A binder at this site has to reconcile several kinds of chemistry. The target, a RelE/ParE family toxin of a type II toxin-antitoxin system from Bilophila, presents helices that mix charged side chains with greasy ones, alongside a strand offering backbone hydrogen bonds. Any polar group buried here gives up water and needs a partner in return.

The target sequence is: MSADQYYKVNWLRLALRDMREIATYIAQDSPKAGKAVVERIWQEGQRLCSLADRGRPGRVPGTRELVLDGLPYFLAYRVKGRTVQILRVIHTSRQWPLQ

The starting binder, a nanobody, is: QVQLQESGGGLVMTGGSLRLSCAVSGRIPDDGVMAWFRQAPGKEREFVSGMVLIIALTYSADSVKDRFTISRDKTKNTVYLQMNSLKPEDTAVYYCAAIRDGVIVSGKYDEDYAYWGQGTQVTVSS

This is the structural model for those sequences.
């Protein structure tokens, strides 16, 4: 990868809190599964450092959405300069943006 | 303010183990990140292992992920780095670092971290 194609990946506070809620919810039935899902989401978000345009144009103008294959979640993010800002981690069945 | 103090470094033979400690003075917010970095002579400081505190998610550089484990004792306000199967290339000064409240987190870049300890030397001999 050339240095010109790398983006810094930053997770906003709300996105981290979304991940805590996901981990807690799943861990009620399986702590191992809760940990594994959160690790997978983190890894997919970090990959945006070289794949920032992979997500589709988001429902909120100026954002993009990355659907996570095999998981019922998507990342809402935006690209600002050389930074990917991950705004939220949202269950695909939830209404977004919130009304 | 937050102050970080590393301890537990020293001289160890190849294949040995060490546990580093990072005592935290002050408060790291739940949505913070704590991490270990290291700097070998003549090299750039590099990321070793980190923890996103609110979800207890740990992540490590590929070169150490099977051998090093970051952990936290919330009651002692202390973060640890358990280093197993040490190799000469692990020789470095090891630093504990923390991200302040409200900072957008990438987790792997030293510019993201506002608080740093003074470092503890780890030397792995043949």
């Amino acid at each position: 990868m050339s240095a010109d194609q790398y983006y810094k990946v930053n997770w906003l506070r709300l996105a981290l809190r979304d991940m805590r809620e996901i981990a807690t919810y799943i861990a009620q039935d399986s702590p191992k599964a809760g940990k594994a899902v959160v690790e997978r989401i983190w890894q997919e978000g970090q990959r945006l450092c070289s794949l920032a345009d992979r997500g589709r144009p988001g429902r909120v103008p100026g954002t993009r959405e990355l659907v996570l294959d095999g998981l019922p979640y998507f990342l809402a993010y935006r690209v600002k300069g050389r930074t990917v800002q991950i705004l939220r981690v949202i269950h695909t069945s939830r209404q977004w943006p919130l009304q | 303010q937050v102050q970080l103090q590393e301890s537990g470094g020293g001289l160890v033979m190849t294949g040995g183990s060490l546990r580093l400690s990072c005592a935290v003075s002050g408060r790291i917010p739940d949505d913070g990140v704590m991490a270990w970095f290291r700097q070998a002579p003549g090299k750039e400081r590099e990321f070793v292992s980190g923890m996103v505190l609110i979800i207890a998610l740990t992540y490590s550089a590929d070169s150490v992920k099977d051998r090093f484990t970051i952990s936290r004792d919330k009651t002692k306000n202390t973060v640890y780095l358990q280093m197993n199967s040490l190799k000469p290339e692990d020789t470095a000064v090891y630093y504990c670092a923390a991200i302040r409240d409200g900072v957008i987190v990438s987790g792997k870049y030293d510019e993201d971290y506002a608080y740093w300890g003074q470092g503890t030397q780890v030397t792995v001999s043949s």

Numbering runs sequentially along each chain, without an antibody scheme. All structures and binding outcomes here are computed predictions, not measurements. Each step alters the incumbent, the best binder so far.

We begin with p.Asp31Thr in CDR1, where the aspartate packs against the target's Arg13 and forms a salt bridge with it. My read of the prediction is a probable gain in affinity, and Thr31 is carried forward. Threonine keeps the packing without the bridge, while the binder's Asp30 gains a bridge to the target's Arg20. That neighbouring pair may be the better-placed one.

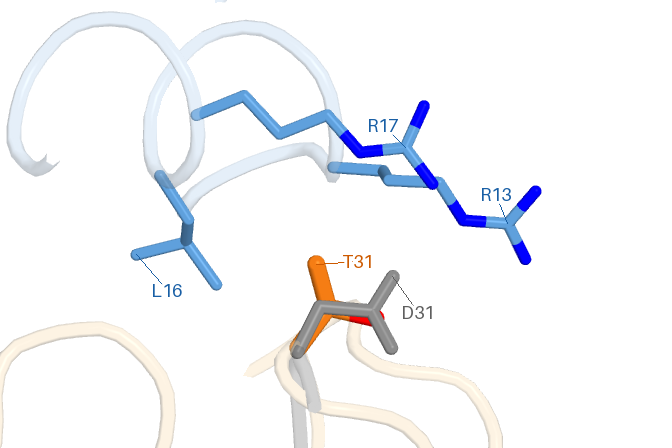
The p.Asp31Thr swap beside target Arg13, Leu16 and Arg17, with the old side chain gray, the new one orange and target residues blue. In every panel, a dashed line is a polar contact in that particular model; the text goes by what most predictions agree on, which may be fewer bonds.

Next comes p.Leu57Asp in CDR2, where leucine rests on the target's Val38, Glu39 and Trp42. This variant's affinity is estimated to be far below the incumbent's. The model cannot place the binder with confidence. A carboxylate likely suits neither the greasy surface nor the nearby glutamate.

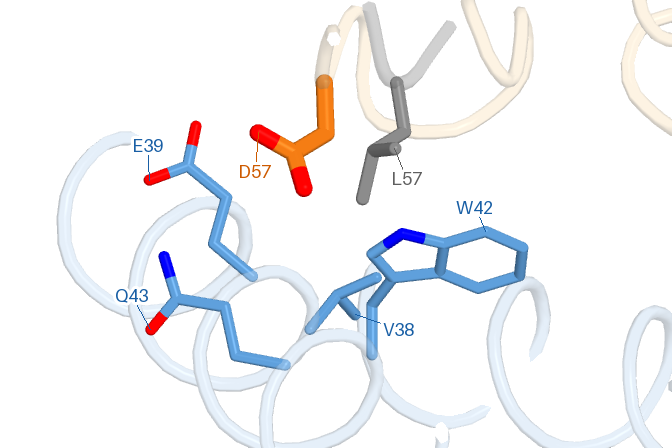
The p.Leu57Asp swap with target Val38, Glu39, Trp42 and Gln43.

In CDR3, p.Gly102Val replaces a glycine that only grazes the target from Trp11 to Arg13 and at Leu16. Binding drops, per the model. Valine merely brushes Trp11 and Arg13, so its bulk buys nothing, and the loop may need glycine's flexibility.

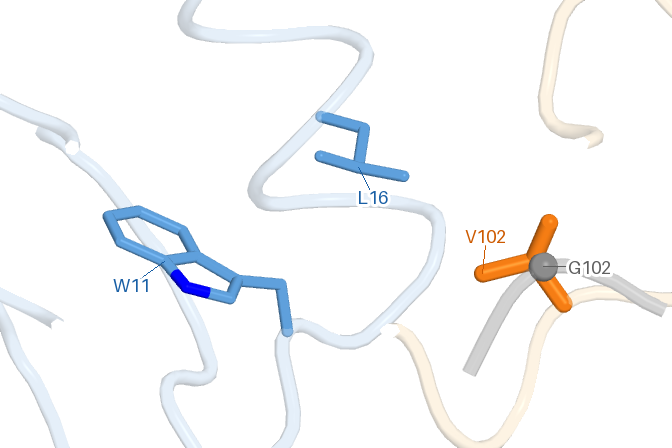
The p.Gly102Val swap with target Trp11 and Leu16.

The following step pairs p.Thr31Asp with p.Ile54Glu. Thr31 lies against the target's Arg13, and Ile54, in CDR2, against Leu16, Arg17 and Arg20. The pair appears strongly detrimental to predicted binding, and no reliable pose emerges. Since the starting design docks with Asp31, suspicion falls on Glu54. Arginines have long hydrocarbon stems, and this position probably needs to cover those and the leucine.

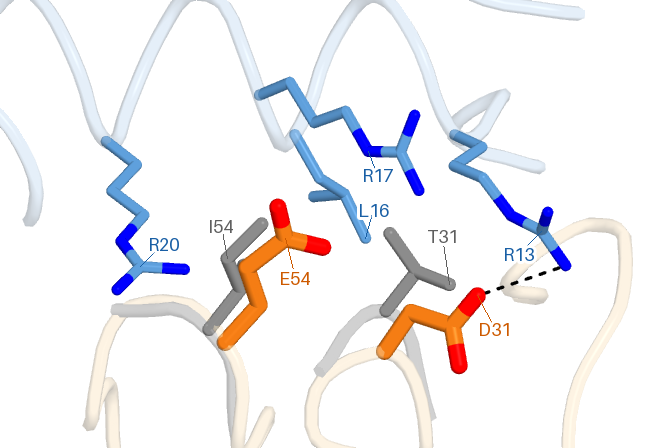
The p.Ile54Glu and p.Thr31Asp swaps with target Arg13, Leu16, Arg17 and Arg20.

Now p.Ile54Phe accompanies p.Gly102Gln, changing the isoleucine on that same patch and the lightly touching glycine. I read the prediction as a probable loss in affinity. Phenylalanine keeps isoleucine's partners, while glutamine finds no lasting contact. Losing glycine again could explain it, but the swaps cannot be separated.

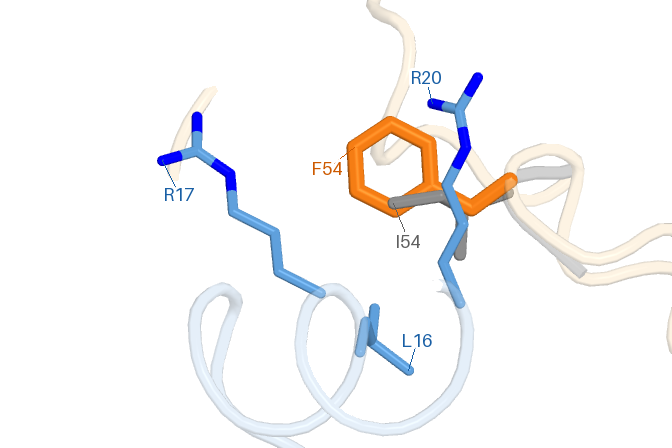
The p.Ile54Phe swap with target Leu16, Arg17 and Arg20.

With p.Leu57Tyr we return to the leucine on the target's Val38, Glu39 and Trp42. Estimated affinity is lower than the incumbent's. Tyrosine keeps Glu39 and Trp42 but loses Val38, suggesting that a flat ring fits less well than a branched chain.

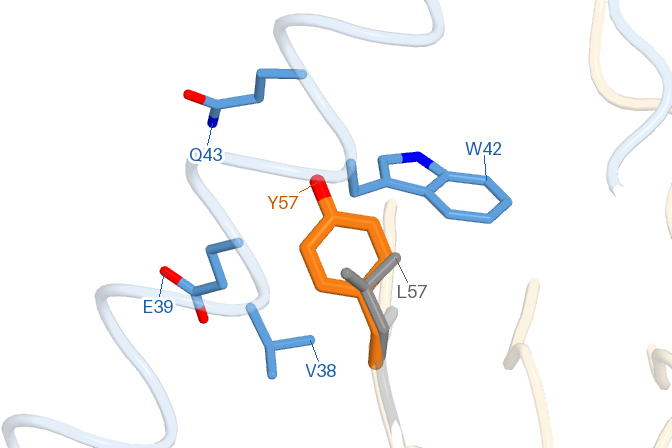
The p.Leu57Tyr swap with target Val38, Glu39, Trp42 and Gln43.

The swap p.Val105Ile enlarges a CDR3 residue lying against Lys8 and Asn10 of the target's strand. Modelled binding holds steady, and the incumbent stays. Isoleucine retains only Lys8, so extra hydrocarbon seems to earn nothing here.

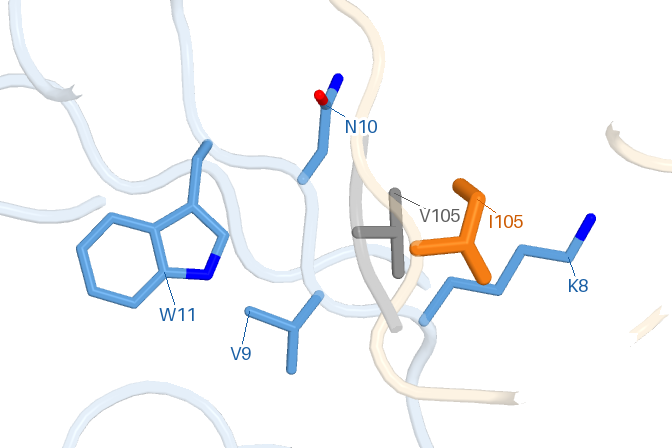
The p.Val105Ile swap with target Lys8, Val9, Asn10 and Trp11.

Two CDR3 swaps follow together, p.Val103Met and p.Glu111Trp. Val103 packs against the target's Asn10, and Glu111 forms a salt bridge with its Lys8. The combination appears detrimental to computed binding. Methionine just skims Asn10 and Trp11, and tryptophan hardly reaches Lys8. Either the lost packing or the lost charge pair could be responsible.

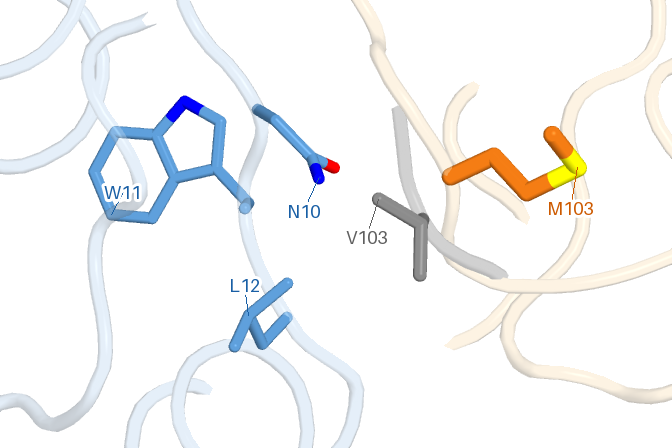
The p.Val103Met swap with target Asn10, Trp11 and Leu12.

Then p.Val103Ser alone replaces that valine on the target's Asn10. The prediction suggests no real difference, so valine stays. Serine settles against the target's Leu12, and the binder's Asp30 loses its bridge to Arg20. Neither that bridge nor valine's packing seems essential in this arrangement.

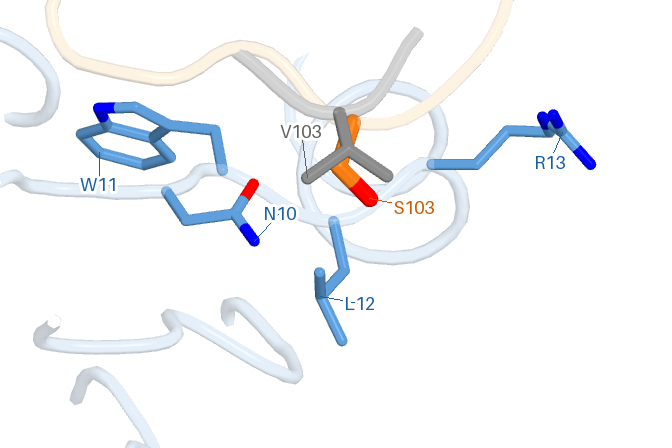
The p.Val103Ser swap with target Asn10, Trp11, Leu12 and Arg13.

With p.Thr31Gly, the side chain resting on the target's Arg13 is removed. Affinity is estimated to fall below the incumbent's. Glycine scarcely meets Arg13, and the binder's Ile54 loses the target's Arg17, although its Ile104 picks up Leu12. Threonine's modest bulk probably helps seat the binder on this helix.

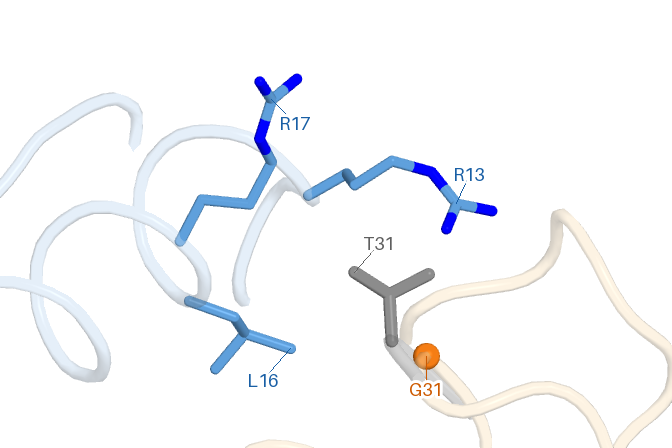
The p.Thr31Gly swap with target Arg13, Leu16 and Arg17.

We try p.Ile54Leu, rearranging the side chain that covers the target's Leu16, Arg17 and Arg20. Binding is about unchanged, per the model, and isoleucine remains. Leucine reaches the same partners, so hydrocarbon of this size probably matters more than where it branches.

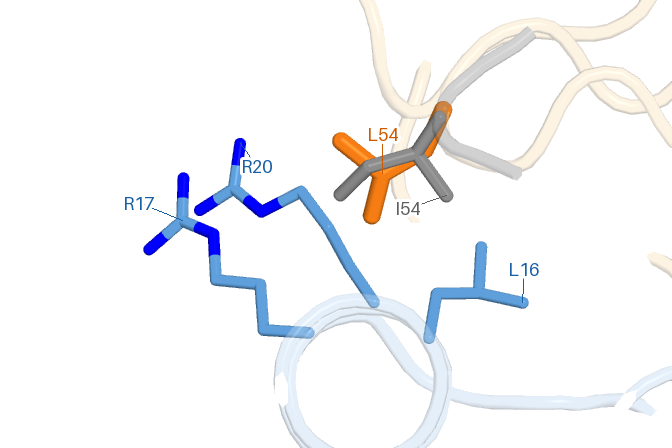
The p.Ile54Leu swap with target Leu16, Arg17 and Arg20.

Next, p.Leu57Phe replaces the leucine that spans the target's Val38, Glu39 and Trp42. It appears detrimental to predicted binding. Like tyrosine, phenylalanine loses Val38 and keeps the rest, which implicates the ring's shape more than tyrosine's hydroxyl.

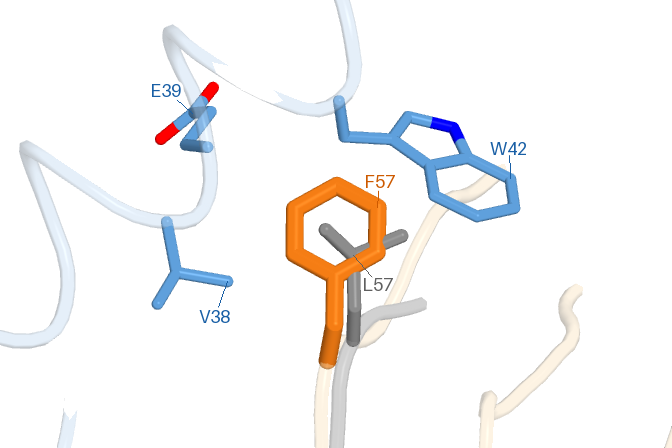
The p.Leu57Phe swap with target Val38, Glu39 and Trp42.

The swap p.Val105Ser changes the valine against the target's Lys8 and Asn10. My read of the model is a large gain in affinity, and this becomes the incumbent. Serine still touches Lys8 and adds hydrogen bonds involving backbone, to Val9 and Asn10. The binder's Val103 now pairs its backbone with the target's Trp11 and packs on Trp11 and Leu16, though the binder's Asp112 loses its bridge to Lys8. A smaller, unbranched residue likely lets CDR3 lie along the strand.

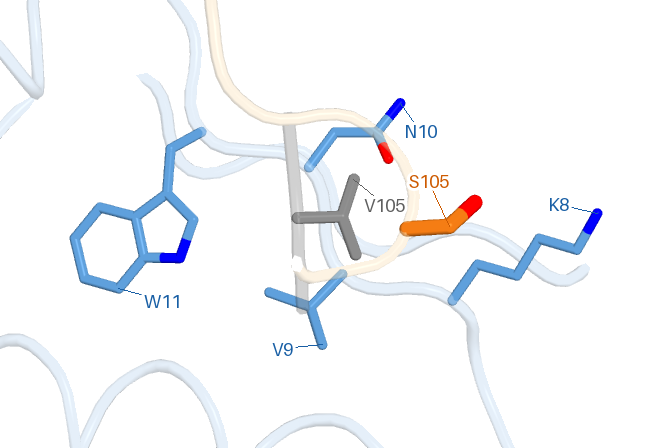
The p.Val105Ser swap with target Lys8, Val9, Asn10 and Trp11.

On this background we try p.Thr31Asp, where threonine now contacts the target's Arg13 and Arg17. Estimated affinity is far lower than the incumbent's. Aspartate bridges to both arginines and the binder's Asp112 regains Lys8, yet its Val103 loses the backbone bond and packing it just acquired. Added salt bridges seem a poor trade for a well-seated CDR3.

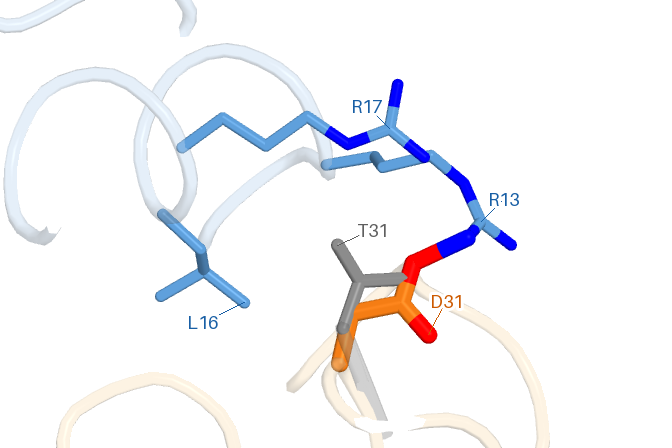
The p.Thr31Asp swap with target Arg13, Leu16 and Arg17.

In CDR3, p.Tyr109Arg replaces a tyrosine with no persistent target contact. Modelled binding drops sharply. Arginine lands near the target's Lys8, and repulsion plausibly shifts the interface. The backbone bond to the target's Trp11 passes from binder Val103 to Ile104, while binder Val52 and Tyr59 lose target Leu16 and Trp42, respectively.

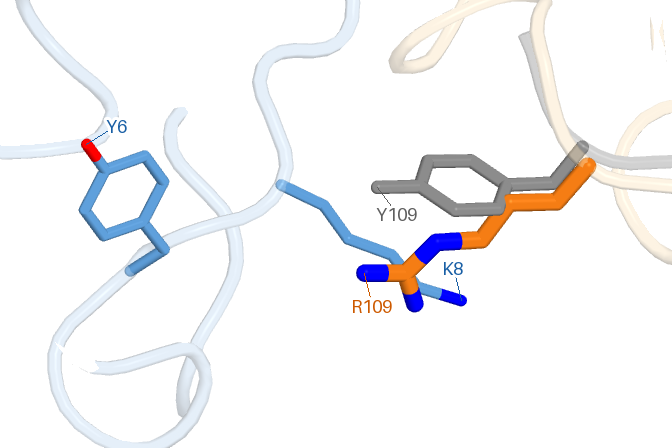
The p.Tyr109Arg swap with target Tyr6 and Lys8.

The swap p.Ile104Val shortens a CDR3 residue that only brushes the target's Val9 and Asn10. It appears detrimental to computed binding. Valine makes the same faint contacts, so they do not explain the loss.

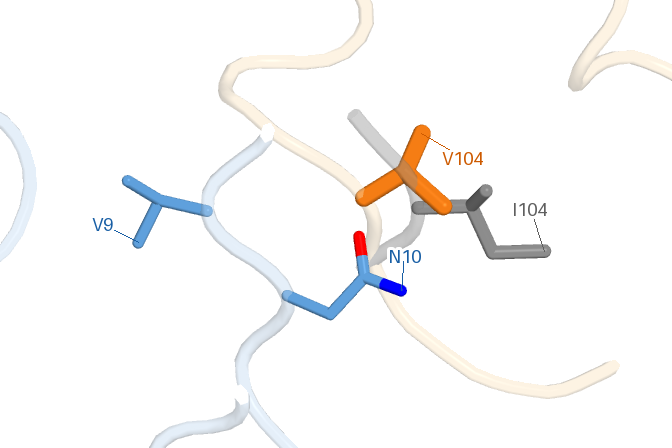
The p.Ile104Val swap with target Val9 and Asn10.

Now p.Ile55Val comes with p.Ser105Gly. Ile55, in CDR2, packs on the target's Met19, Arg20 and Val38, while Ser105 touches Lys8 and bonds to Val9 and Asn10. I read the prediction as a probable gain in affinity, and both swaps are kept. Valine preserves isoleucine's partners, and glycine retains only the Asn10 bond. The binder's Ser106 adds a bond to the target's Val9 backbone and now bonds to Gln46 through backbone, while the binder's Tyr109 settles on Lys8. The loop may fit more closely, but neither swap can be credited alone.

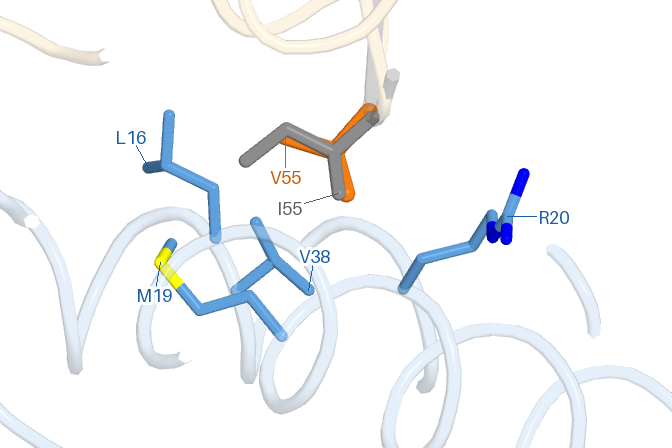
The p.Ile55Val swap with target Leu16, Met19, Arg20 and Val38.

This design, carrying p.Asp31Thr, p.Ile55Val and p.Val105Gly, is the best overall, with a confidently modelled interface and predicted binding far better than at the start.

Its sequence is: QVQLQESGGGLVMTGGSLRLSCAVSGRIPDTGVMAWFRQAPGKEREFVSGMVLIVALTYSADSVKDRFTISRDKTKNTVYLQMNSLKPEDTAVYYCAAIRDGVIGSGKYDEDYAYWGQGTQVTVSS

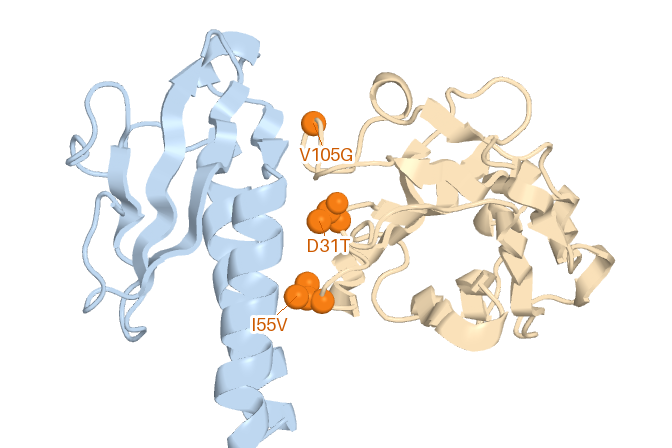
The final complex, with the target pale blue, the binder pale orange and side chains that differ from the start as orange spheres.

For this target, the predictions favor branched hydrocarbon side chains in CDR2: isoleucine or leucine at 54 over the target's Leu16 and arginine stems, valine or isoleucine at 55 by Met19, and leucine at 57 across Val38 and Trp42. The binder's Val52 and Tyr59 also cover that tryptophan. In CDR3 they favor backbone pairing with the target's Val9 to Trp11 through positions 103 and 106, with serine or glycine at 105, and keeping Gly102 and Ile104.

Charge pairs seem useful only where they fit. The best design keeps the binder's Asp101 on the target's Arg13, and its Glu111 and Asp112 on Lys8, but neutral threonine is favored at 31. The predictions argue against acids at 31, 54 or 57, rings at 57, and a positive charge at 109 beside the target's Lys8.